The target was the intermembrane phospholipid transport system binding protein MlaB from Haemophilus influenzae.

Target sequence: MLNWDLQKNNDKITLFLFGELSRSTLLPMWQQRGVFLSASTLDKTIVEWNLSDLQHIDSAGFAALCDFLRECQKLNKTVRLVYPPKQLLTLADLFGLSDWIANFI

Starting antibody Fv, numbered sequentially along each chain: VH: EVQLVQSGAEVKKPGESLKISCKGSGYTFTSNLIGWVRQMPGKGLEWMGIINPSFLVARYSPSFQGQVTISADKSITTAYLQWSSLKASDTAMYYCARINNPLSRRVMDLWGQGTLVTVSS VL: DIVMTQTPLSSPVTLGQPASISCRSSQSLLMLSGNNGLSWLQQRPGQPPRLLIYEASKRLSGVPDRFSGSGAGTDFTLKISRVEAEDVGVYYCMQGRPPRSTFGGGTKVEIK

Structure prediction before any mutation:
């Protein structure tokens, strides 16, 4: 199962991902992306994606996460990934995106 | 059977180190988080921190940050709570609990039996 | 951190009568995904805690249906429709919103 939440602090917004980000779990979050990726929601210059509670990620989940990161960049945000799991780094290598992912770490 | 089994009771002196354990069995250890909870004698429950054993990432309550170390060894499906220098105020019952990741709600659905730690001179 | 306040601190109840426990949070527990991050735990004398209710109102399998949870946002209630002798213990609410969880102070349920 996938769950997510958002916390606003003085200088940043943190998006938290819980559980599994995969083909079988991502659809509810994907359908709500217009809400949490909007300029009105992302009203700080720093957007942090905290993956510390993520237990599993597959190729579909990786693709969705990459899309979320790109949308944050389009909003001119300083984008960070914290606690990236080894599975994410392996997927980044598999898809030739390791240098791009490294910009957020 | 699905269970968390903790190490036995400890009697220690102030200044000594201690590492207590929590072994999970009967479920996929790396698919769930492990949390640690303190209960001081006659008091309520205090959330100490959590570890993701897939990635060996720990997070702490502010009251416990720098006071304890939470770790895990996924090869033996075991989480640990560790003090470098015990104080008398560390006397308490310590529980580990599984945070059920299929629910993804930080829900503590399985609890260890507890480890009583007594620190006295 | 989110402060969890339970009332009452003690709830003496006649056997077979209902009990009601309140839990209030200093911030909304409604997560962006639409779920309330609120659990209810029971701790019988001399035992570890056990989960009763998750997501404010969902009863864990094997928990008797005399236990029910309700509420949303900042105000939550656990009800025991007919208190039995085995229900004696301390009940805790717990919030699970990131980055850190917190417990309520507990409510002692006892037979008078």
């Amino acid at each position: 199962m996938l769950n997510w939440d958002l916390q606003k602090n003085n200088d940043k917004i943190t998006l938290f991902l819980f559980g599994e980000l995969s083909r079988s779990t991502l659809l509810p979050m994907w359908q709500q992306r217009g809400v949490f990726l909007s300029a009105s929601t992302l009203d700080k210059t720093i957007v942090e994606w905290n993956l510390s509670d993520l237990q599993h990620i597959d190729s579909a989940g990786f693709a969705a996460l990459c899309d979320f990161l790109r949308e944050c960049q389009k909003l001119n945000k300083t984008v960070r990934l914290v606690y990236p799991p080894k599975q994410l780094l392996t997927l980044a290598d598999l898809f030739g995106l390791s240098d791009w992912i490294a910009n957020f770490i | 059977e699905v269970q968390l089994v903790q190490s036995g009771a400890e009697v220690k002196k102030p200044g000594e180190s201690l590492k207590i354990s929590c072994k999970g069995s009967g479920y996929t250890f790396t698919s769930n988080l492990i949390g640690w909870v303190r209960q001081m004698p006659g008091k309520g429950l205090e959330w100490m921190g959590i570890i993701n054993p897939s990635f060996l990432v720990a997070r702490y309550s502010p009251s416990f940050q720098g006071q304890v170390t939470i770790s895990a060894d996924k090869s033996i499906t075991t989480a640990y709570l560790q003090w470098s220098s015990l104080k008398a105020s560390d006397t308490a019952m310590y529980y580990c609990a599984r945070i059920n990741n299929p629910l993804s709600r930080r829900v503590m659905d399985l609890w260890g039996q507890g480890t009583l730690v007594t620190v006295s001179s | 951190d989110i402060v969890m306040t339970q009332t009452p601190l003690s709830s003496p109840v006649t056997l077979g009568q209902p009990a009601s426990i309140s839990c209030r949070s200093s911030q909304s527990l409604l997560m962006l995904s639409g779920n309330n991050g609120l659990s209810w735990l029971q701790q019988r004398p001399g035992q570890p805690p056990r989960l009763l209710i998750y997501e404010a109102s969902k009863r864990l399998s094997g928990v008797p249906d005399r236990f029910s949870g309700s509420g949303a946002g900042t105000d939550f209630t656990l009800k025991i429709s007919r208190v039995e002798a085995e229900d004696v213990g301390v009940y805790y609410c717990m919030q699970g919103r990131p980055p850190r969880s917190t417990f309520g102070g507990g409510t002692k349920v006892e037979i008078k």

All structures and binding changes described here were predicted by computer, and none was measured experimentally.

## Mutant 1: heavy-chain 55, light-chain 97

Leucine in place of heavy-chain Phe55, with lysine in place of light-chain Arg97, was computed to be neutral. Neither this mutant nor the starting design could be placed reliably on MlaB, so there were no contacts to compare. The start remained the current lead.

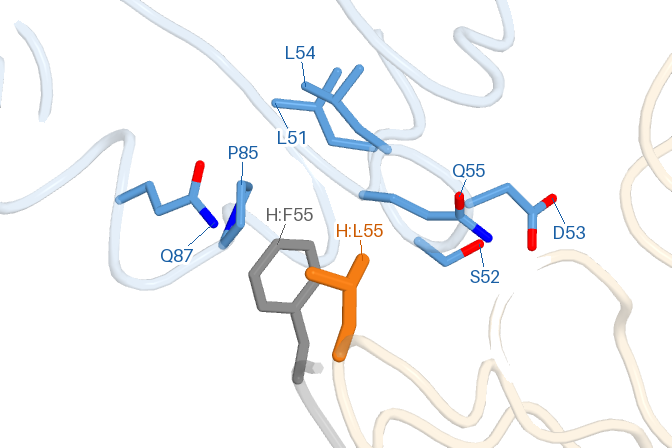
Leucine (orange) in place of heavy-chain Phe55 (gray), with target residues in blue, including Ser52, Leu54 and Pro85. Only one of the repeated predictions is pictured each time, with dashes for its possible hydrogen bonds; some don't hold up in repeat predictions, and the text doesn't count them.

## Mutant 2: heavy-chain 55, light-chain 32

Tyrosine in place of heavy-chain Phe55 and serine in place of light-chain Leu32 were together computed to be favorable, and this became the current lead. A defined interface appeared. Tyr55 lay against target Ser52 and Pro85 and hydrogen-bonded to the Ser52 backbone. Ser32 rested on target Trp4 and Asp5, bonding to Asp5 and the Leu6 backbone. Both mutations added hydroxyls, which plausibly suited these exposed polar groups.

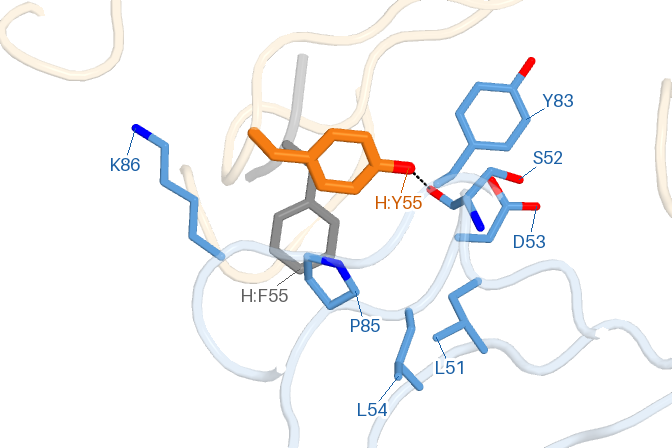
Tyrosine in place of heavy-chain Phe55, with target Ser52, Tyr83 and Pro85.

## Mutant 3: heavy-chain 101 and 104

Glutamine in place of heavy-chain Asn101, with methionine in place of heavy-chain Ser104, was computed to be strongly unfavorable. Asn101 had touched target Gln55, while Ser104 had hydrogen-bonded to target Met1 and Asn3 and contacted Phe18. The mutant had no dependable binding position. Either longer side chain may have crowded this part of CDR-H3.

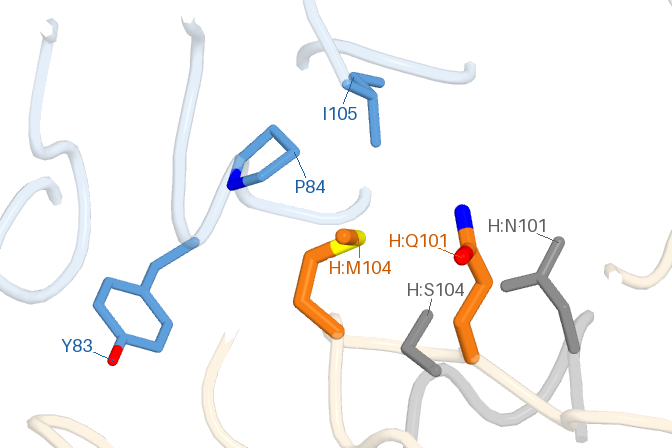
Glutamine and methionine in place of heavy-chain Asn101 and Ser104, with target Tyr83, Pro84 and Ile105 and the old binder overlaid on the new pose.

## Mutant 4: heavy-chain 104

On its own, glycine in place of heavy-chain Ser104 was computed to be unfavorable. Glycine only grazed target Asn3, and the serine's hydrogen bonds vanished, as did the backbone bond from heavy-chain Pro102 to target Met1. Losing the hydroxyl and loosening the loop probably outweighed new contacts in CDR-H2.

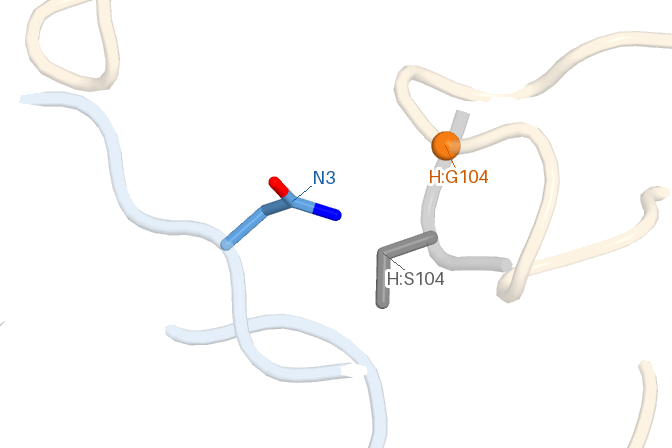
Glycine in place of heavy-chain Ser104, with target Asn3 and the old binder overlaid on the new pose.

## Mutant 5: light-chain 32

Restoring leucine in place of light-chain Ser32 was computed to be strongly unfavorable. The serine's bonds to target Asp5 and Leu6 gave way to an uncertain docking. Heavy-chain Tyr55 was therefore insufficient alone, and the complex seemed to need a small polar side chain against this target strand.

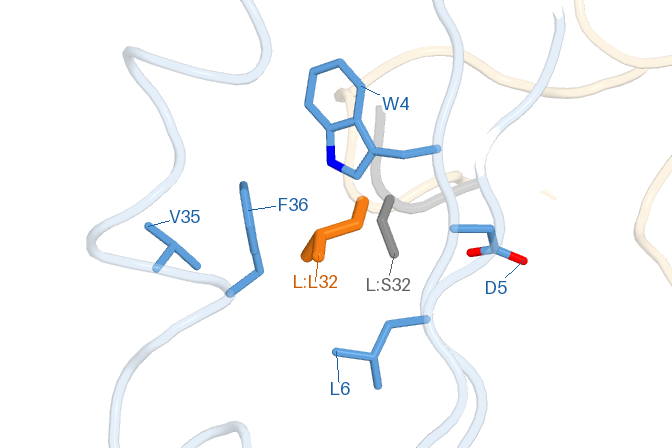
Leucine in place of light-chain Ser32, with target Trp4, Asp5 and Leu6.

## Mutant 6: light-chain 33

Asparagine in place of light-chain Ser33 made little computed difference. It kept the hydrogen bond to target Asn3 but lost the packing and backbone bond with Trp4. Heavy-chain contacts around target Gln55 also rearranged, perhaps compensating. The current lead kept its serine.

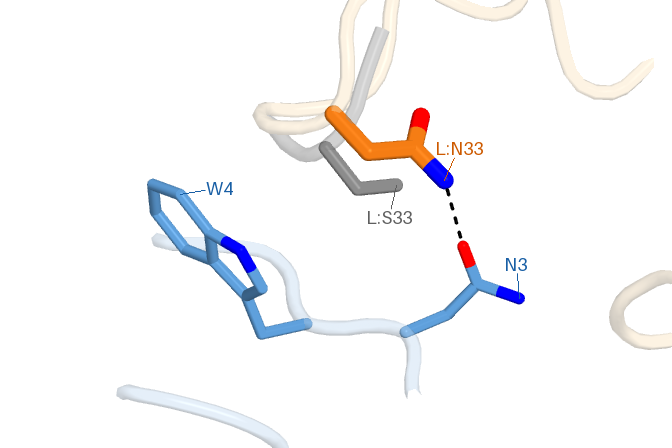
Asparagine in place of light-chain Ser33, with target Asn3 and Trp4.

## Mutant 7: heavy-chain 102 and 106

Lysine in place of heavy-chain Pro102, paired with glycine in place of heavy-chain Arg106, was computed to be neutral and was not kept. Lysine traded proline's backbone bond to target Met1 for contacts with Gly19 and Gln55 and a salt bridge to Glu20. Glycine gave up arginine's packing on target Phe18 and salt bridge to Asp53. Gains and losses may have cancelled.

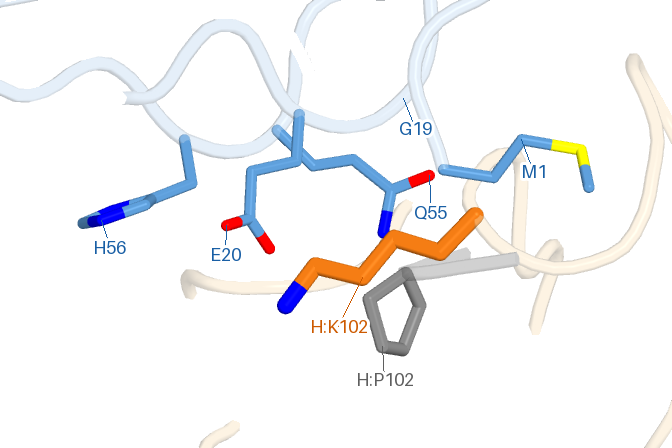
Lysine in place of heavy-chain Pro102, with target Gly19, Glu20 and Gln55.

## Mutant 8: heavy-chain 52, light-chain 99

With threonine in place of heavy-chain Asn52 and valine in place of light-chain Pro99, the computed effect was highly unfavorable. Asn52 had hydrogen-bonded to target Gln55 and the backbone of Ser52 and Leu54, and Pro99 had rested on target Phe16. No trustworthy complex remained. Threonine's shorter reach or a reshaped CDR-L3 could have been responsible.

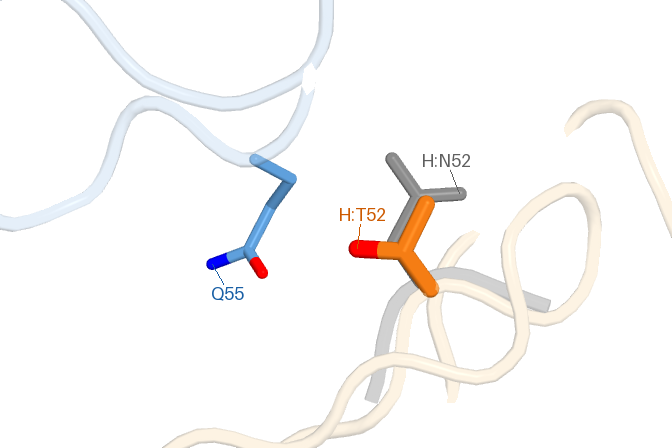
Threonine in place of heavy-chain Asn52, with target Gln55 and the old binder overlaid on the new pose.

## Mutant 9: heavy-chain 103, light-chain 98

Valine in place of heavy-chain Leu103, with aspartate in place of light-chain Pro98, was computed to be strongly unfavorable, leaving the antibody's placement uncertain. Leu103 had only brushed target Met1, whereas Pro98 had covered target Asp5, Phe16 and Phe18 and bonded through its backbone to Gln7. A carboxylate would probably suit that acidic, aromatic patch poorly, but neither mutation was tested alone.

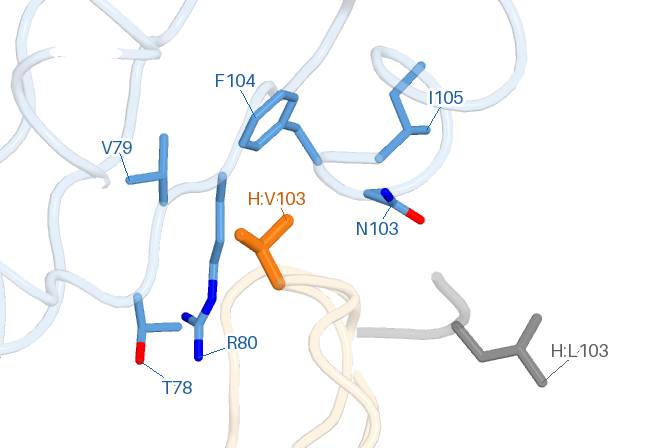
Valine in place of heavy-chain Leu103, with target Arg80, Phe104 and Ile105 and the old binder overlaid on the new pose.

## Mutant 10: heavy-chain 101

Serine in place of heavy-chain Asn101 was computed to be neutral, so asparagine stayed. Packing against target Gln55 dwindled to a light touch on Gly19 and Gln55, suggesting that it had contributed little at this stage.

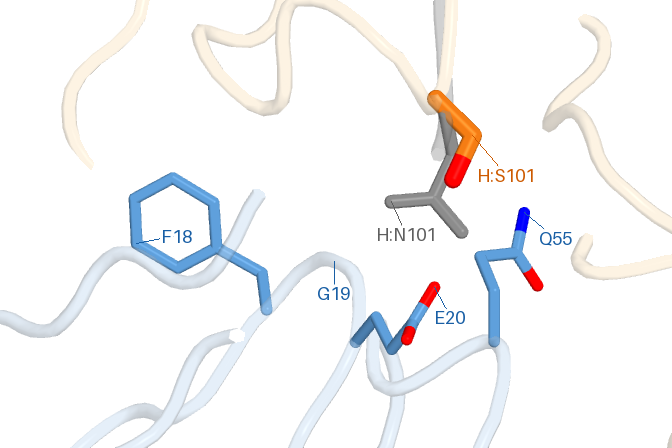
Serine in place of heavy-chain Asn101, with target Phe18, Gly19 and Gln55.

## Mutant 11: heavy-chain 106, light-chain 31

Tyrosine in place of heavy-chain Arg106 and leucine in place of light-chain Met31 left the computed result about level, and were set aside. Tyrosine skimmed target Asp53 where arginine had formed a salt bridge, and leucine kept methionine's contact with target Asp5. Both positions lost target Phe18, possibly offset by new heavy-chain contacts along target Asp53 to Gln55.

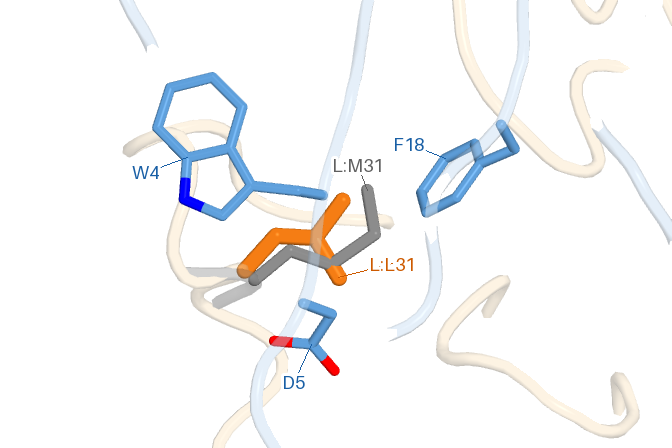
Leucine in place of light-chain Met31, with target Trp4, Asp5 and Phe18.

## Mutant 12: heavy-chain 106

Tested alone, tyrosine in place of heavy-chain Arg106 was computed to be neutral. It made no lasting target contact, although other heavy-chain residues gained contacts with target Gln55 and Pro84. Arginine stayed in the current lead, but its hold on target Asp53 and Phe18 appeared dispensable.

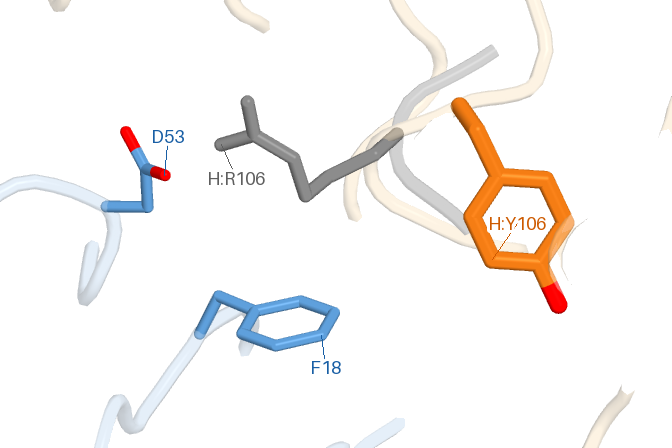
Tyrosine in place of heavy-chain Arg106, with target Phe18 and Asp53.

## Mutant 13: light-chain 35

Threonine in place of light-chain Asn35 was computed to be slightly favorable and was carried forward. Both residues scarcely reached target Asn3, and light-chain Ser32 lost its packing against target Trp4. The contacts did not explain the small gain.

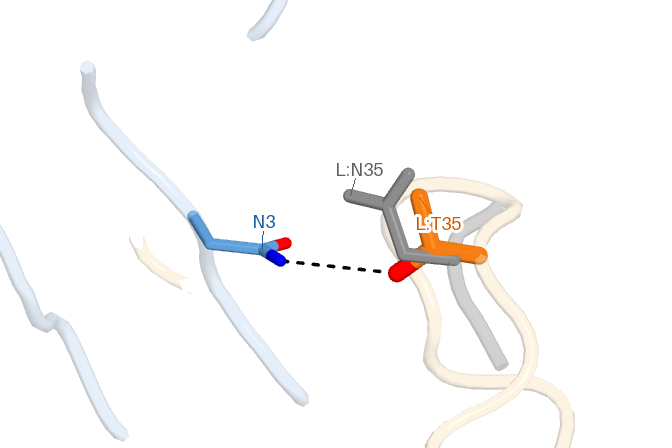
Threonine in place of light-chain Asn35, with target Asn3.

## Mutant 14: heavy-chain 105

Phenylalanine in place of heavy-chain Arg105, computed to be favorable, entered the current lead. Arginine had made no persistent target contact, whereas the new ring settled against target Asn3 and Phe18. Nearby, heavy-chain Asn101 switched from target Gly19 and Gln55 to Phe18 and Asp53, and heavy-chain Ser104 lost its bond to target Met1. Covering an aromatic surface with another aromatic side chain was the likely benefit.

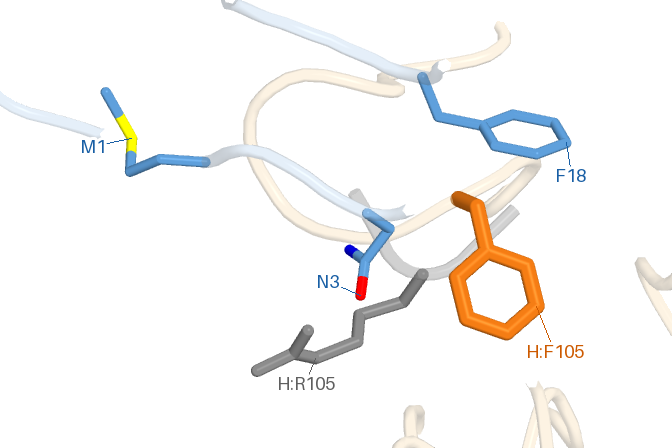
Phenylalanine in place of heavy-chain Arg105, with target Met1, Asn3 and Phe18.

## Mutant 15: heavy-chain 59 and 102

Glutamine in place of heavy-chain Arg59, with glutamate in place of heavy-chain Pro102, was computed to be neutral and was not adopted. Glutamine kept the hydrogen bond to target Ser52 but lost the salt bridge to Asp53. Glutamate preserved proline's contacts with target Met1 and Gly19 while approaching the like-charged Glu20. Added packing and hydrogen bonds may have balanced these electrostatic costs.

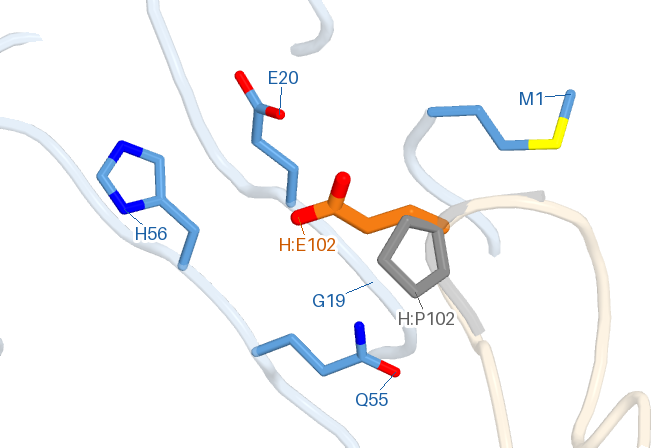
Glutamate in place of heavy-chain Pro102, with target Met1, Gly19 and Glu20.

## Mutant 16: heavy-chain 102, light-chain 31

Combining lysine in place of heavy-chain Pro102 with leucine in place of light-chain Met31 was computed to be favorable, and both joined the current lead. Lysine kept the contacts with target Met1 and Gly19 and added Gln55, this time without a salt bridge to Glu20. Leucine stayed on target Asp5 and exchanged Phe18 for Asn3. Hydrogen bonds to target Gln55 passed from heavy-chain Thr30 and Asn52 to heavy-chain Asn101. A closer CDR-H3 fit may have helped, but neither mutation could be credited alone.

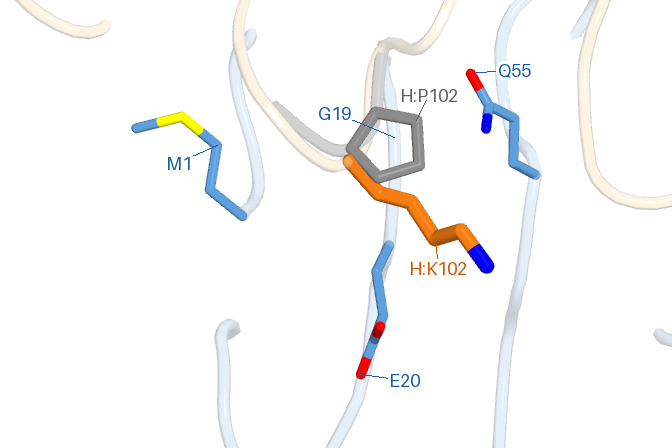
Lysine in place of heavy-chain Pro102, with target Met1, Gly19 and Gln55.

## Mutant 17: heavy-chain 33 and 57

Glutamate in place of heavy-chain Leu33 and arginine in place of heavy-chain Val57 were jointly computed to be unfavorable. Leucine had lain against target Asp53 and Gln55, while glutamate lost Gln55 and set a negative charge beside Asp53. Arginine, like valine, contacted target Tyr83. Heavy-chain Asn52 also lost its bond to target Ser52. Charge repulsion was a plausible cause, though it was not isolated.

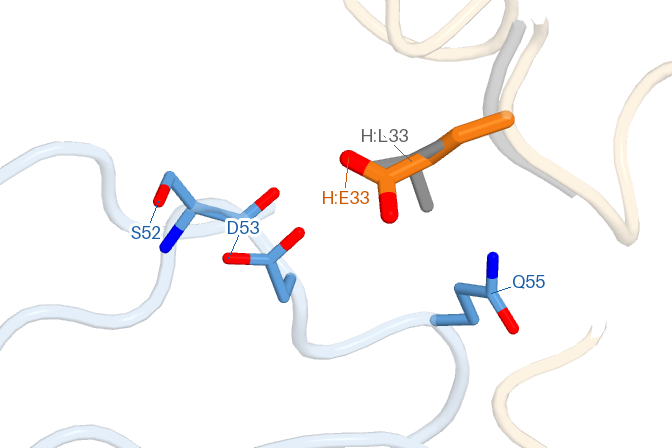
Glutamate in place of heavy-chain Leu33, with target Ser52, Asp53 and Gln55.

## The final design and what the predictions favored

Mutant 16 was the best design, computed to be far more favorable than the start and with a confidently predicted interface. Its new residues were heavy-chain Tyr55, Lys102 and Phe105 and light-chain Leu31, Ser32 and Thr35.

Final sequence: VH: EVQLVQSGAEVKKPGESLKISCKGSGYTFTSNLIGWVRQMPGKGLEWMGIINPSYLVARYSPSFQGQVTISADKSITTAYLQWSSLKASDTAMYYCARINNKLSFRVMDLWGQGTLVTVSS VL: DIVMTQTPLSSPVTLGQPASISCRSSQSLLLSSGTNGLSWLQQRPGQPPRLLIYEASKRLSGVPDRFSGSGAGTDFTLKISRVEAEDVGVYYCMQGRPPRSTFGGGTKVEIK

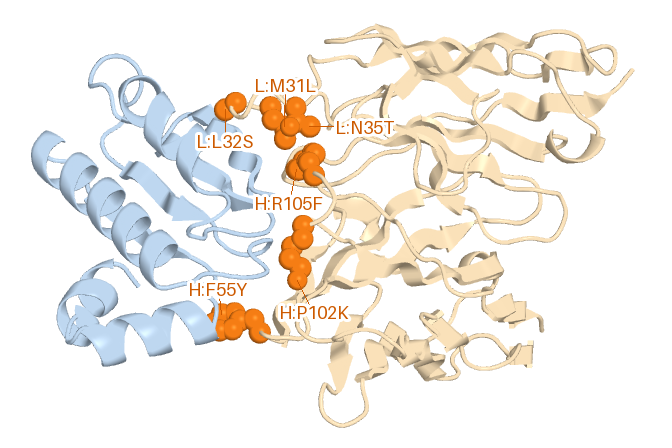
The final complex, with the target pale blue, the binder pale orange and side chains that differ from the start as orange spheres.

Along the target strand from Asn3 to Leu6, the predictions favored small hydrogen-bonding side chains. Light-chain Ser32 was the clearest requirement, accompanied by Ser33 and Thr35, while light-chain Arg97 paired with target Asp5. Over target Phe16 and Phe18 they favored nonpolar rings, with light-chain Pro98 covering both and heavy-chain Phe105 meeting Phe18.

The target segment from Ser52 to Gln55 took a mixture of polar partners, heavy-chain Asn52, Arg59 and Asn101, and nonpolar packing from heavy-chain Leu33. Beside it, the ring of heavy-chain Tyr55 covered target Tyr83 to Pro85. Salt bridges to target Asp53 seemed less important, since either could be lost in a neutral mutant, and heavy-chain position 102 tolerated either charge.

The predictions argued against leucine at light-chain 32 and glycine at heavy-chain 104. Less certainly, because the mutations came in pairs, they discouraged acidic residues at heavy-chain 33 and light-chain 98, which faced target aspartates, longer side chains at heavy-chain 101 and 104, and disturbing heavy-chain Asn52 or light-chain Pro99.